The target is the flagellar protein FliT from Pseudoalteromonas, possibly just one domain of it. The binding site is a largely helical surface with hydrophobic, polar and charged side chains, and the binder is an 83-residue minibinder.

Target sequence: MDSQHRDELGELLCLIFEHLQRGEMELAETETKKFCLYIQKRSDLIEDVEEKRVYLEESIAMLNEVIERMNQEKRSTREQLLKIQRKQSSIKKYNEFK

Starting binder: SKPSLLRRLLQWERIAIFLTSNARRMVKELLEILEEEEDDGDDDGEEADERLREELDELVRNQEGQVEEDEEEMEELEEEEED

Every structure and outcome here is computed rather than measured. Each design mutates the binder and is compared with the best design so far.

## Design 1: M26A

Would M26A be expected to loosen the binder's grip?

Yes, the predicted grip loosens. Met26, in the binder's first helix, lies against the target's Ile39, Leu56, Ser59, Ile60 and Leu63. Alanine reaches only Ile60, probably leaving this hydrophobic patch underfilled. The mutation is dropped.

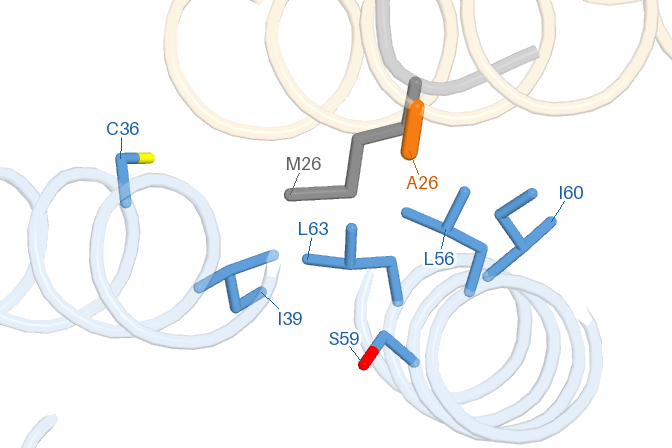
M26A beside target Ile39, Leu56, Ile60 and Leu63, with the old side chain gray, the new one orange and the target's residues blue. These views use one predicted model apiece and draw its polar contacts as dashes; the text goes by what most predictions agree on, which may be fewer bonds.

## Design 2: M26L, R51E, D57T

How would a binder carrying M26L, R51E and D57T fare?

Likely worse, so the starting design stays. Leucine keeps target Ile39 and Ile60 but loses Leu56, Ser59 and Leu63. Binder positions 51 and 57, in the second helix, make no lasting target contact before or after. Losing methionine's reach is a plausible cause, though the mutations are not separated.

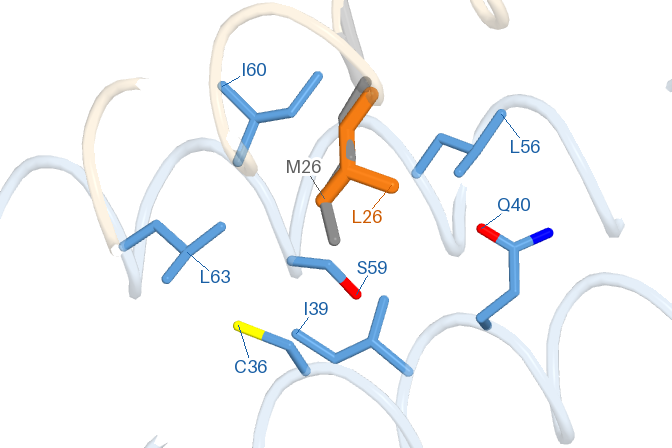
M26L with target Ile39, Leu56, Ser59, Ile60 and Leu63.

## Design 3: A16I

True or false: A16I weakens predicted binding.

False, it strengthens it. Binder Ala16 only grazes target Met70, whereas isoleucine rests against Met70, Asn71 and Lys74. The larger branched side chain apparently fills spare room. A16I is carried forward.

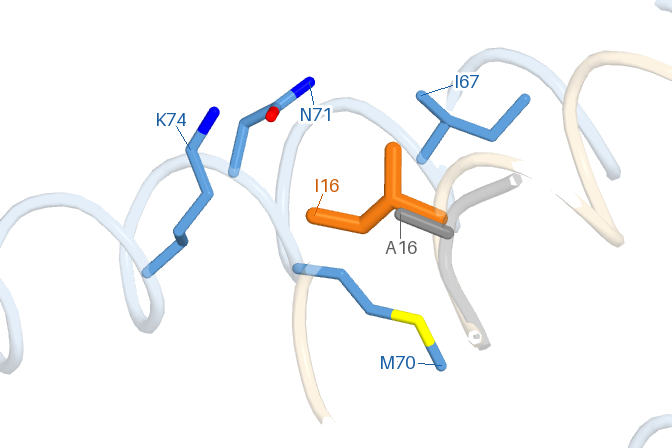
A16I with target Met70, Asn71 and Lys74.

## Design 4: L9R

Is L9R predicted to enhance affinity, reduce it or leave it alone?

The model has it reducing affinity sharply. Binder Leu9 sits against target Lys74, Thr77 and Arg78, while arginine finds no stable contact. Salt bridges from binder Glu13 and Asp70 to Arg78 also vanish. Leucine probably suits the carbon stems of these basic residues, whose charges would repel arginine. Leu9 stays.

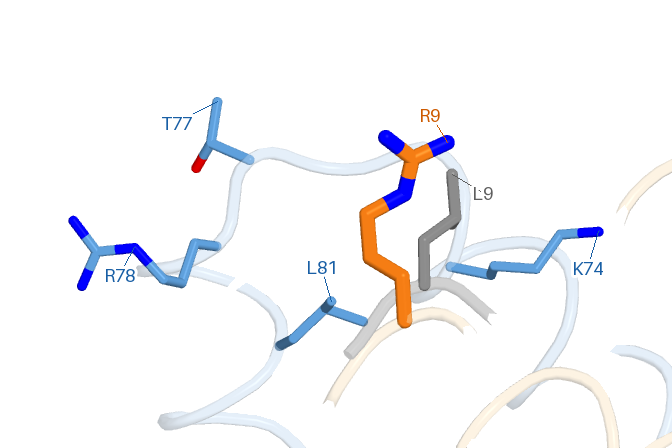
L9R with target Lys74, Thr77 and Arg78.

## Design 5: L5H

Is L5H bad news for binding?

Yes, according to the prediction. Leu5, near the start of the binder's first helix, touches target Gln80 and Leu81. Histidine keeps only Leu81, and binder Leu9 loses target Thr77. A polar ring seems to fit less well than an aliphatic side chain, and it is discarded.

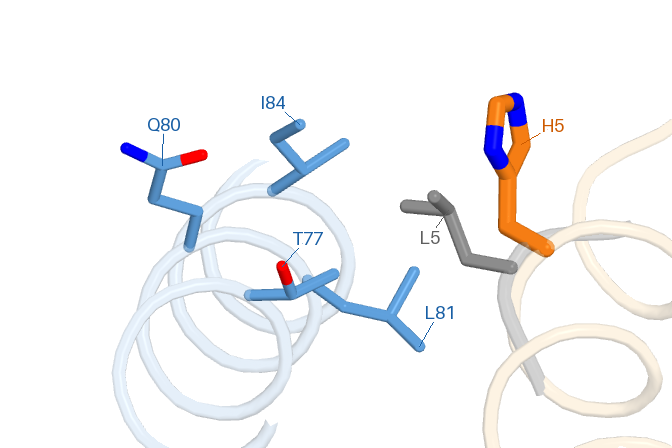
L5H with target Thr77, Gln80, Leu81 and Ile84.

## Design 6: E29Q

Would E29Q cost the binder any grip?

No, the modelled grip stays about the same. Binder Glu29 forms a salt bridge with target Lys52 and touches Leu56, but also lies near the negative Asp44. Glutamine merely brushes Gln40, Ser43 and Leu56. Losing an attraction and a repulsion together may cancel out. Glu29 remains.

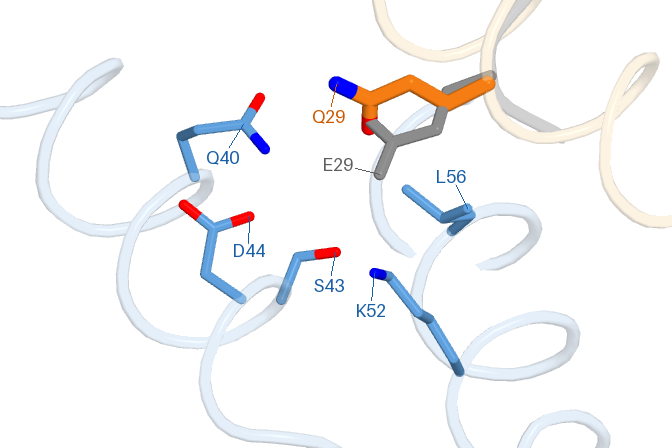
E29Q with target Gln40, Ser43, Asp44, Lys52 and Leu56.

## Design 7: L9H, E29N, Q66T

Were the binder to carry L9H, E29N and Q66T, how would it compare?

It is predicted to do far worse, and is set aside. The mutations replace Leu9, the Glu29 that pairs with target Lys52, and the Gln66 that hydrogen-bonds to target Lys74. The model cannot place this binder reliably, so its new contacts are unknown. L9R makes position 9 a suspect, but no mutation is isolated.

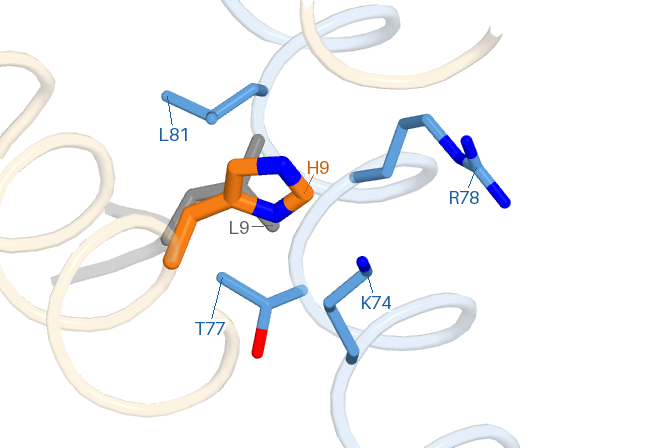
L9H with target Lys74, Thr77, Arg78 and Leu81.

## Design 8: R8Y

True or false: R8Y makes a weaker binder in the model.

True, predicted binding weakens. Binder Arg8 hardly meets target Thr77, while tyrosine contacts Leu20, Gly23, Met25 and Thr77 and hydrogen-bonds to the Leu20 backbone. However, binder Lys2 and Glu73 both lose target Gln85. Those losses may outweigh the gains, though the contacts give no clear explanation. Arg8 stays.

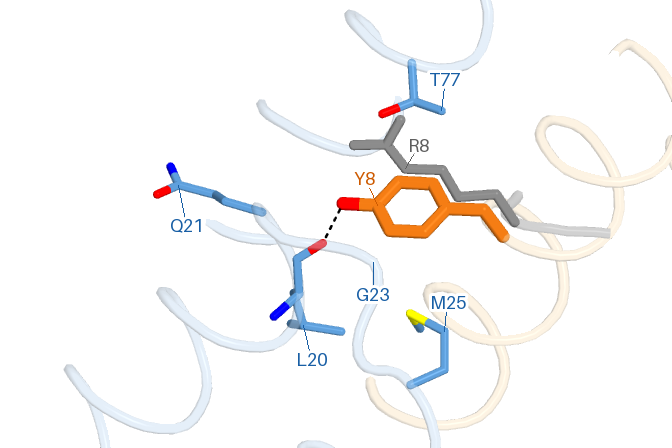
R8Y with target Leu20, Gly23, Met25 and Thr77.

## Design 9: L5V

Is L5V affinity-enhancing, affinity-reducing or neutral?

It is computed to be about neutral. Valine keeps leucine's contacts with target Gln80 and Leu81 and adds Ile84, while binder Gln63 loses its hydrogen bond to target Lys74. Together with L5H, this suggests that aliphatic character matters more here than length. The best design so far is unchanged.

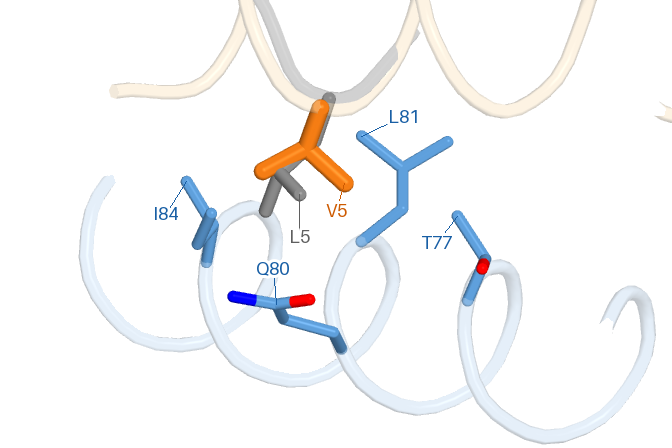
L5V with target Gln80, Leu81 and Ile84.

## Design 10: D70E

Does D70E spell trouble for binding?

Yes, the predicted loss is large. Asp70, in the binder's second helix, forms a salt bridge with target Arg78, and glutamate pairs with both Arg78 and Lys74. But binder Glu13 switches from Arg78 to Lys74, and hydrogen bonds from binder Gln63 to Lys74 and binder Glu73 to target Gln85 disappear. The longer side chain may upset this polar network. Asp70 stays.

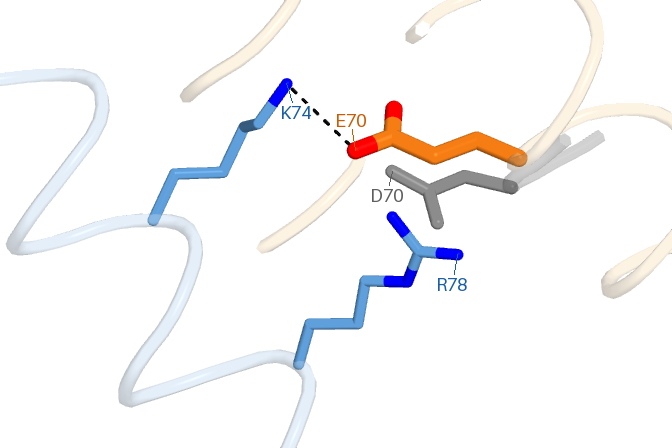
D70E with target Lys74 and Arg78, the old binder laid onto the new pose.

## Design 11: L19F

Would the binder lose grip with L19F?

No, its predicted grip tightens. Leu19, midway along the binder's first helix, contacts target Thr32, Ile67 and Met70. Phenylalanine keeps these and also reaches Leu13, Ile16, Phe35, Leu63 and Val66. The ring appears to fill a deep hydrophobic pocket between the target's helices. L19F joins A16I.

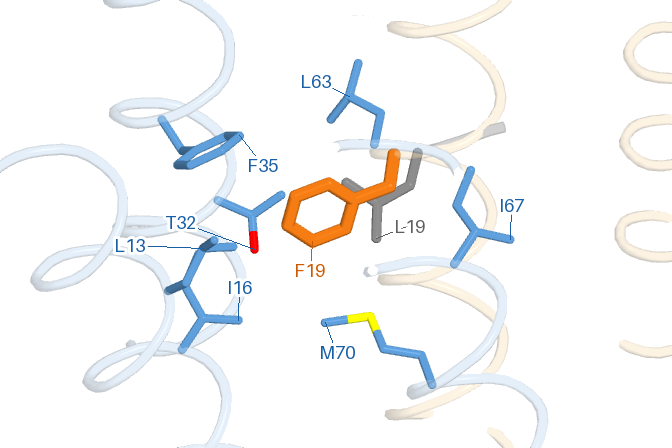
L19F with target Leu13, Ile16, Thr32, Phe35, Leu63, Ile67 and Met70.

## Design 12: D49L

How would D49L compare with the best design so far?

Likely on par. Binder Asp49, in the second helix, has no persistent target contact, and leucine only skims target Arg53. The position seems too peripheral to matter much, and the mutation is not kept.

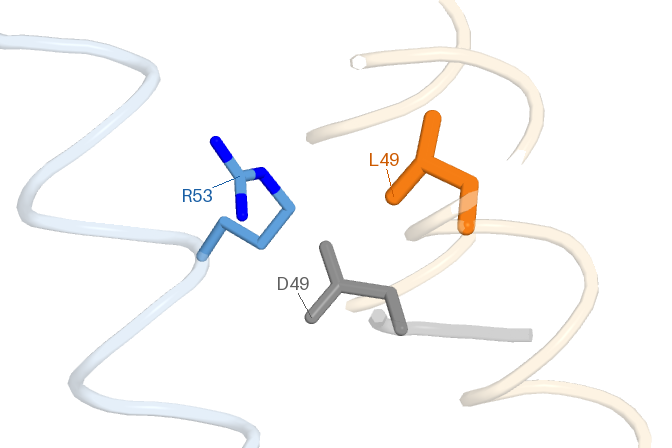
D49L with target Arg53, the old binder laid onto the new pose.

## Design 13: K2A, L5V, L34W

True or false: K2A, L5V and L34W together weaken predicted binding.

False, the model favors the combination. Alanine trades Lys2's contacts with target Leu81 and Gln85 for light touches on Leu81, Ile84 and Gln88. Valine keeps Leu5's partners, target Gln80, Leu81 and Ile84. At the first helix's far end, tryptophan lies against target Arg53, which Leu34 scarcely reached. Aromatic rings suit arginine's flat charged group, and L5V alone was neutral earlier, but the credit cannot be assigned. All three are carried forward.

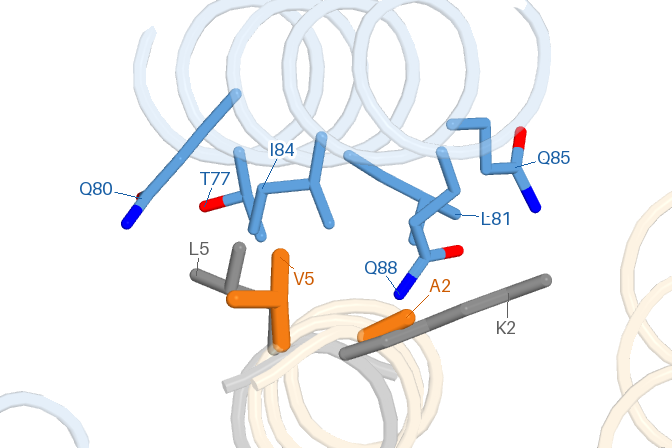
L5V and K2A with target Gln80, Leu81, Ile84, Gln85 and Gln88.

## Design 14: F18Y

Does F18Y raise, lower or preserve affinity?

Predicted affinity barely shifts. Both rings sit against target Thr32 and Lys33, and the added hydroxyl finds no evident partner. Binder Trp34 loses target Arg53 without clear cost, a further reason not to credit it alone for the previous gain. Phe18 stays.

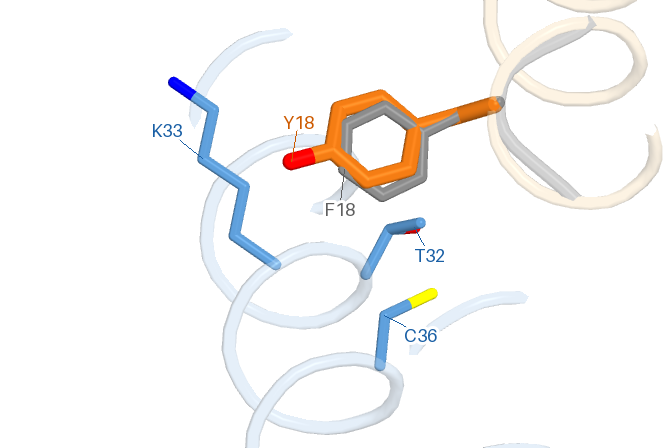
F18Y with target Thr32, Lys33 and Cys36.

## Design 15: F18I, A23E, L52K

Are F18I, A23E and L52K bad news together?

Yes, predicted binding falls steeply. Isoleucine keeps Phe18's contact with target Thr32 but exchanges Lys33 for Glu29. Binder Ala23 touches target Leu63, and glutamate there presses against Ile60, Leu63 and Ile67. Lysine loses Leu52's faint contact with target Ile60. Placing a charge among hydrophobic residues makes A23E a likely culprit, though it is untested alone. None is kept.

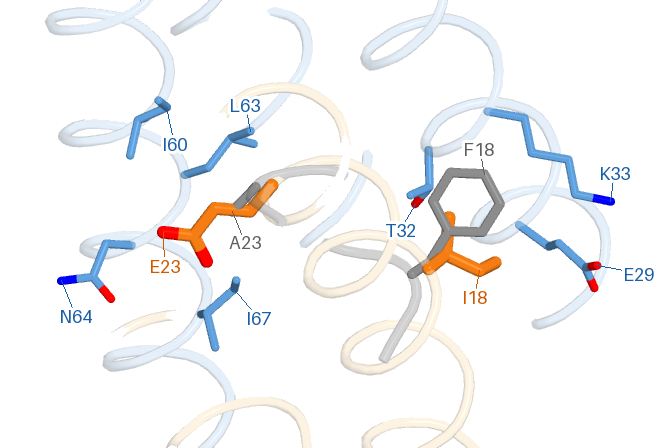
F18I and A23E with target Glu29, Thr32, Lys33, Ile60, Leu63 and Ile67.

## Design 16: N22T

Would N22T loosen the binder's hold?

Yes, the modelled hold weakens. Binder Asn22 touches target Cys36, and threonine adds Thr32, but the binder shifts position. Its Gln11 loses packing against target Gly23, Ile15 loses target Met25, and Glu13 loses its salt bridge to target Arg78. Threonine's branch near the backbone may force that shift. Asn22 stays.

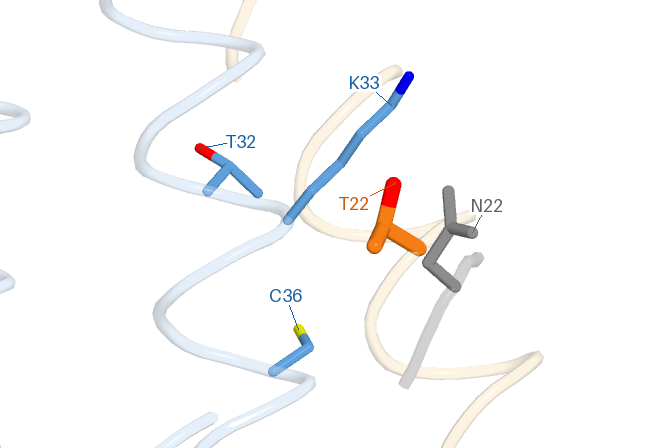
N22T with target Thr32, Lys33 and Cys36, the old binder laid onto the new pose.

## What the target wants

Design 13 is the best overall, carrying K2A, L5V, A16I, L19F and L34W. It is predicted to bind far better than the start, with a confidently modelled interface.

Final binder: SAPSVLRRLLQWERIIIFFTSNARRMVKELLEIWEEEEDDGDDDGEEADERLREELDELVRNQEGQVEEDEEEMEELEEEEED

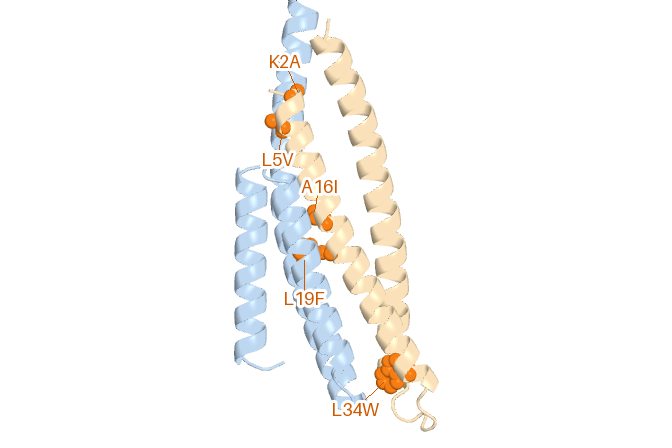
The final complex, with the target pale blue, the binder pale orange and side chains that differ from the start as orange spheres.

The predictions favor a hydrophobic face along the binder's first helix. It needs an aromatic ring at 19 for the pocket around target Phe35, isoleucine at 16 against target Met70, and methionine's reach at 26 toward target Ile39, Leu56 and Leu63. Leucine suits position 9, leucine or valine suits 5, and phenylalanine or tyrosine suits 18. Binder Trp12, Ile15 and Leu30 also pack extensively, though they were never varied.

Beside this face, the predictions favor keeping binder Glu13 and the short Asp70 paired with target Arg78, along with Arg8 and Asn22. Positions 29 and 49 tolerate glutamine and leucine, respectively. The changes to avoid are a positive charge at 9, histidine at 5, alanine at 26 and probably a charge at 23. Extra local contacts are no guarantee either: R8Y, D70E and N22T all add some, yet disturb others and lower predicted binding.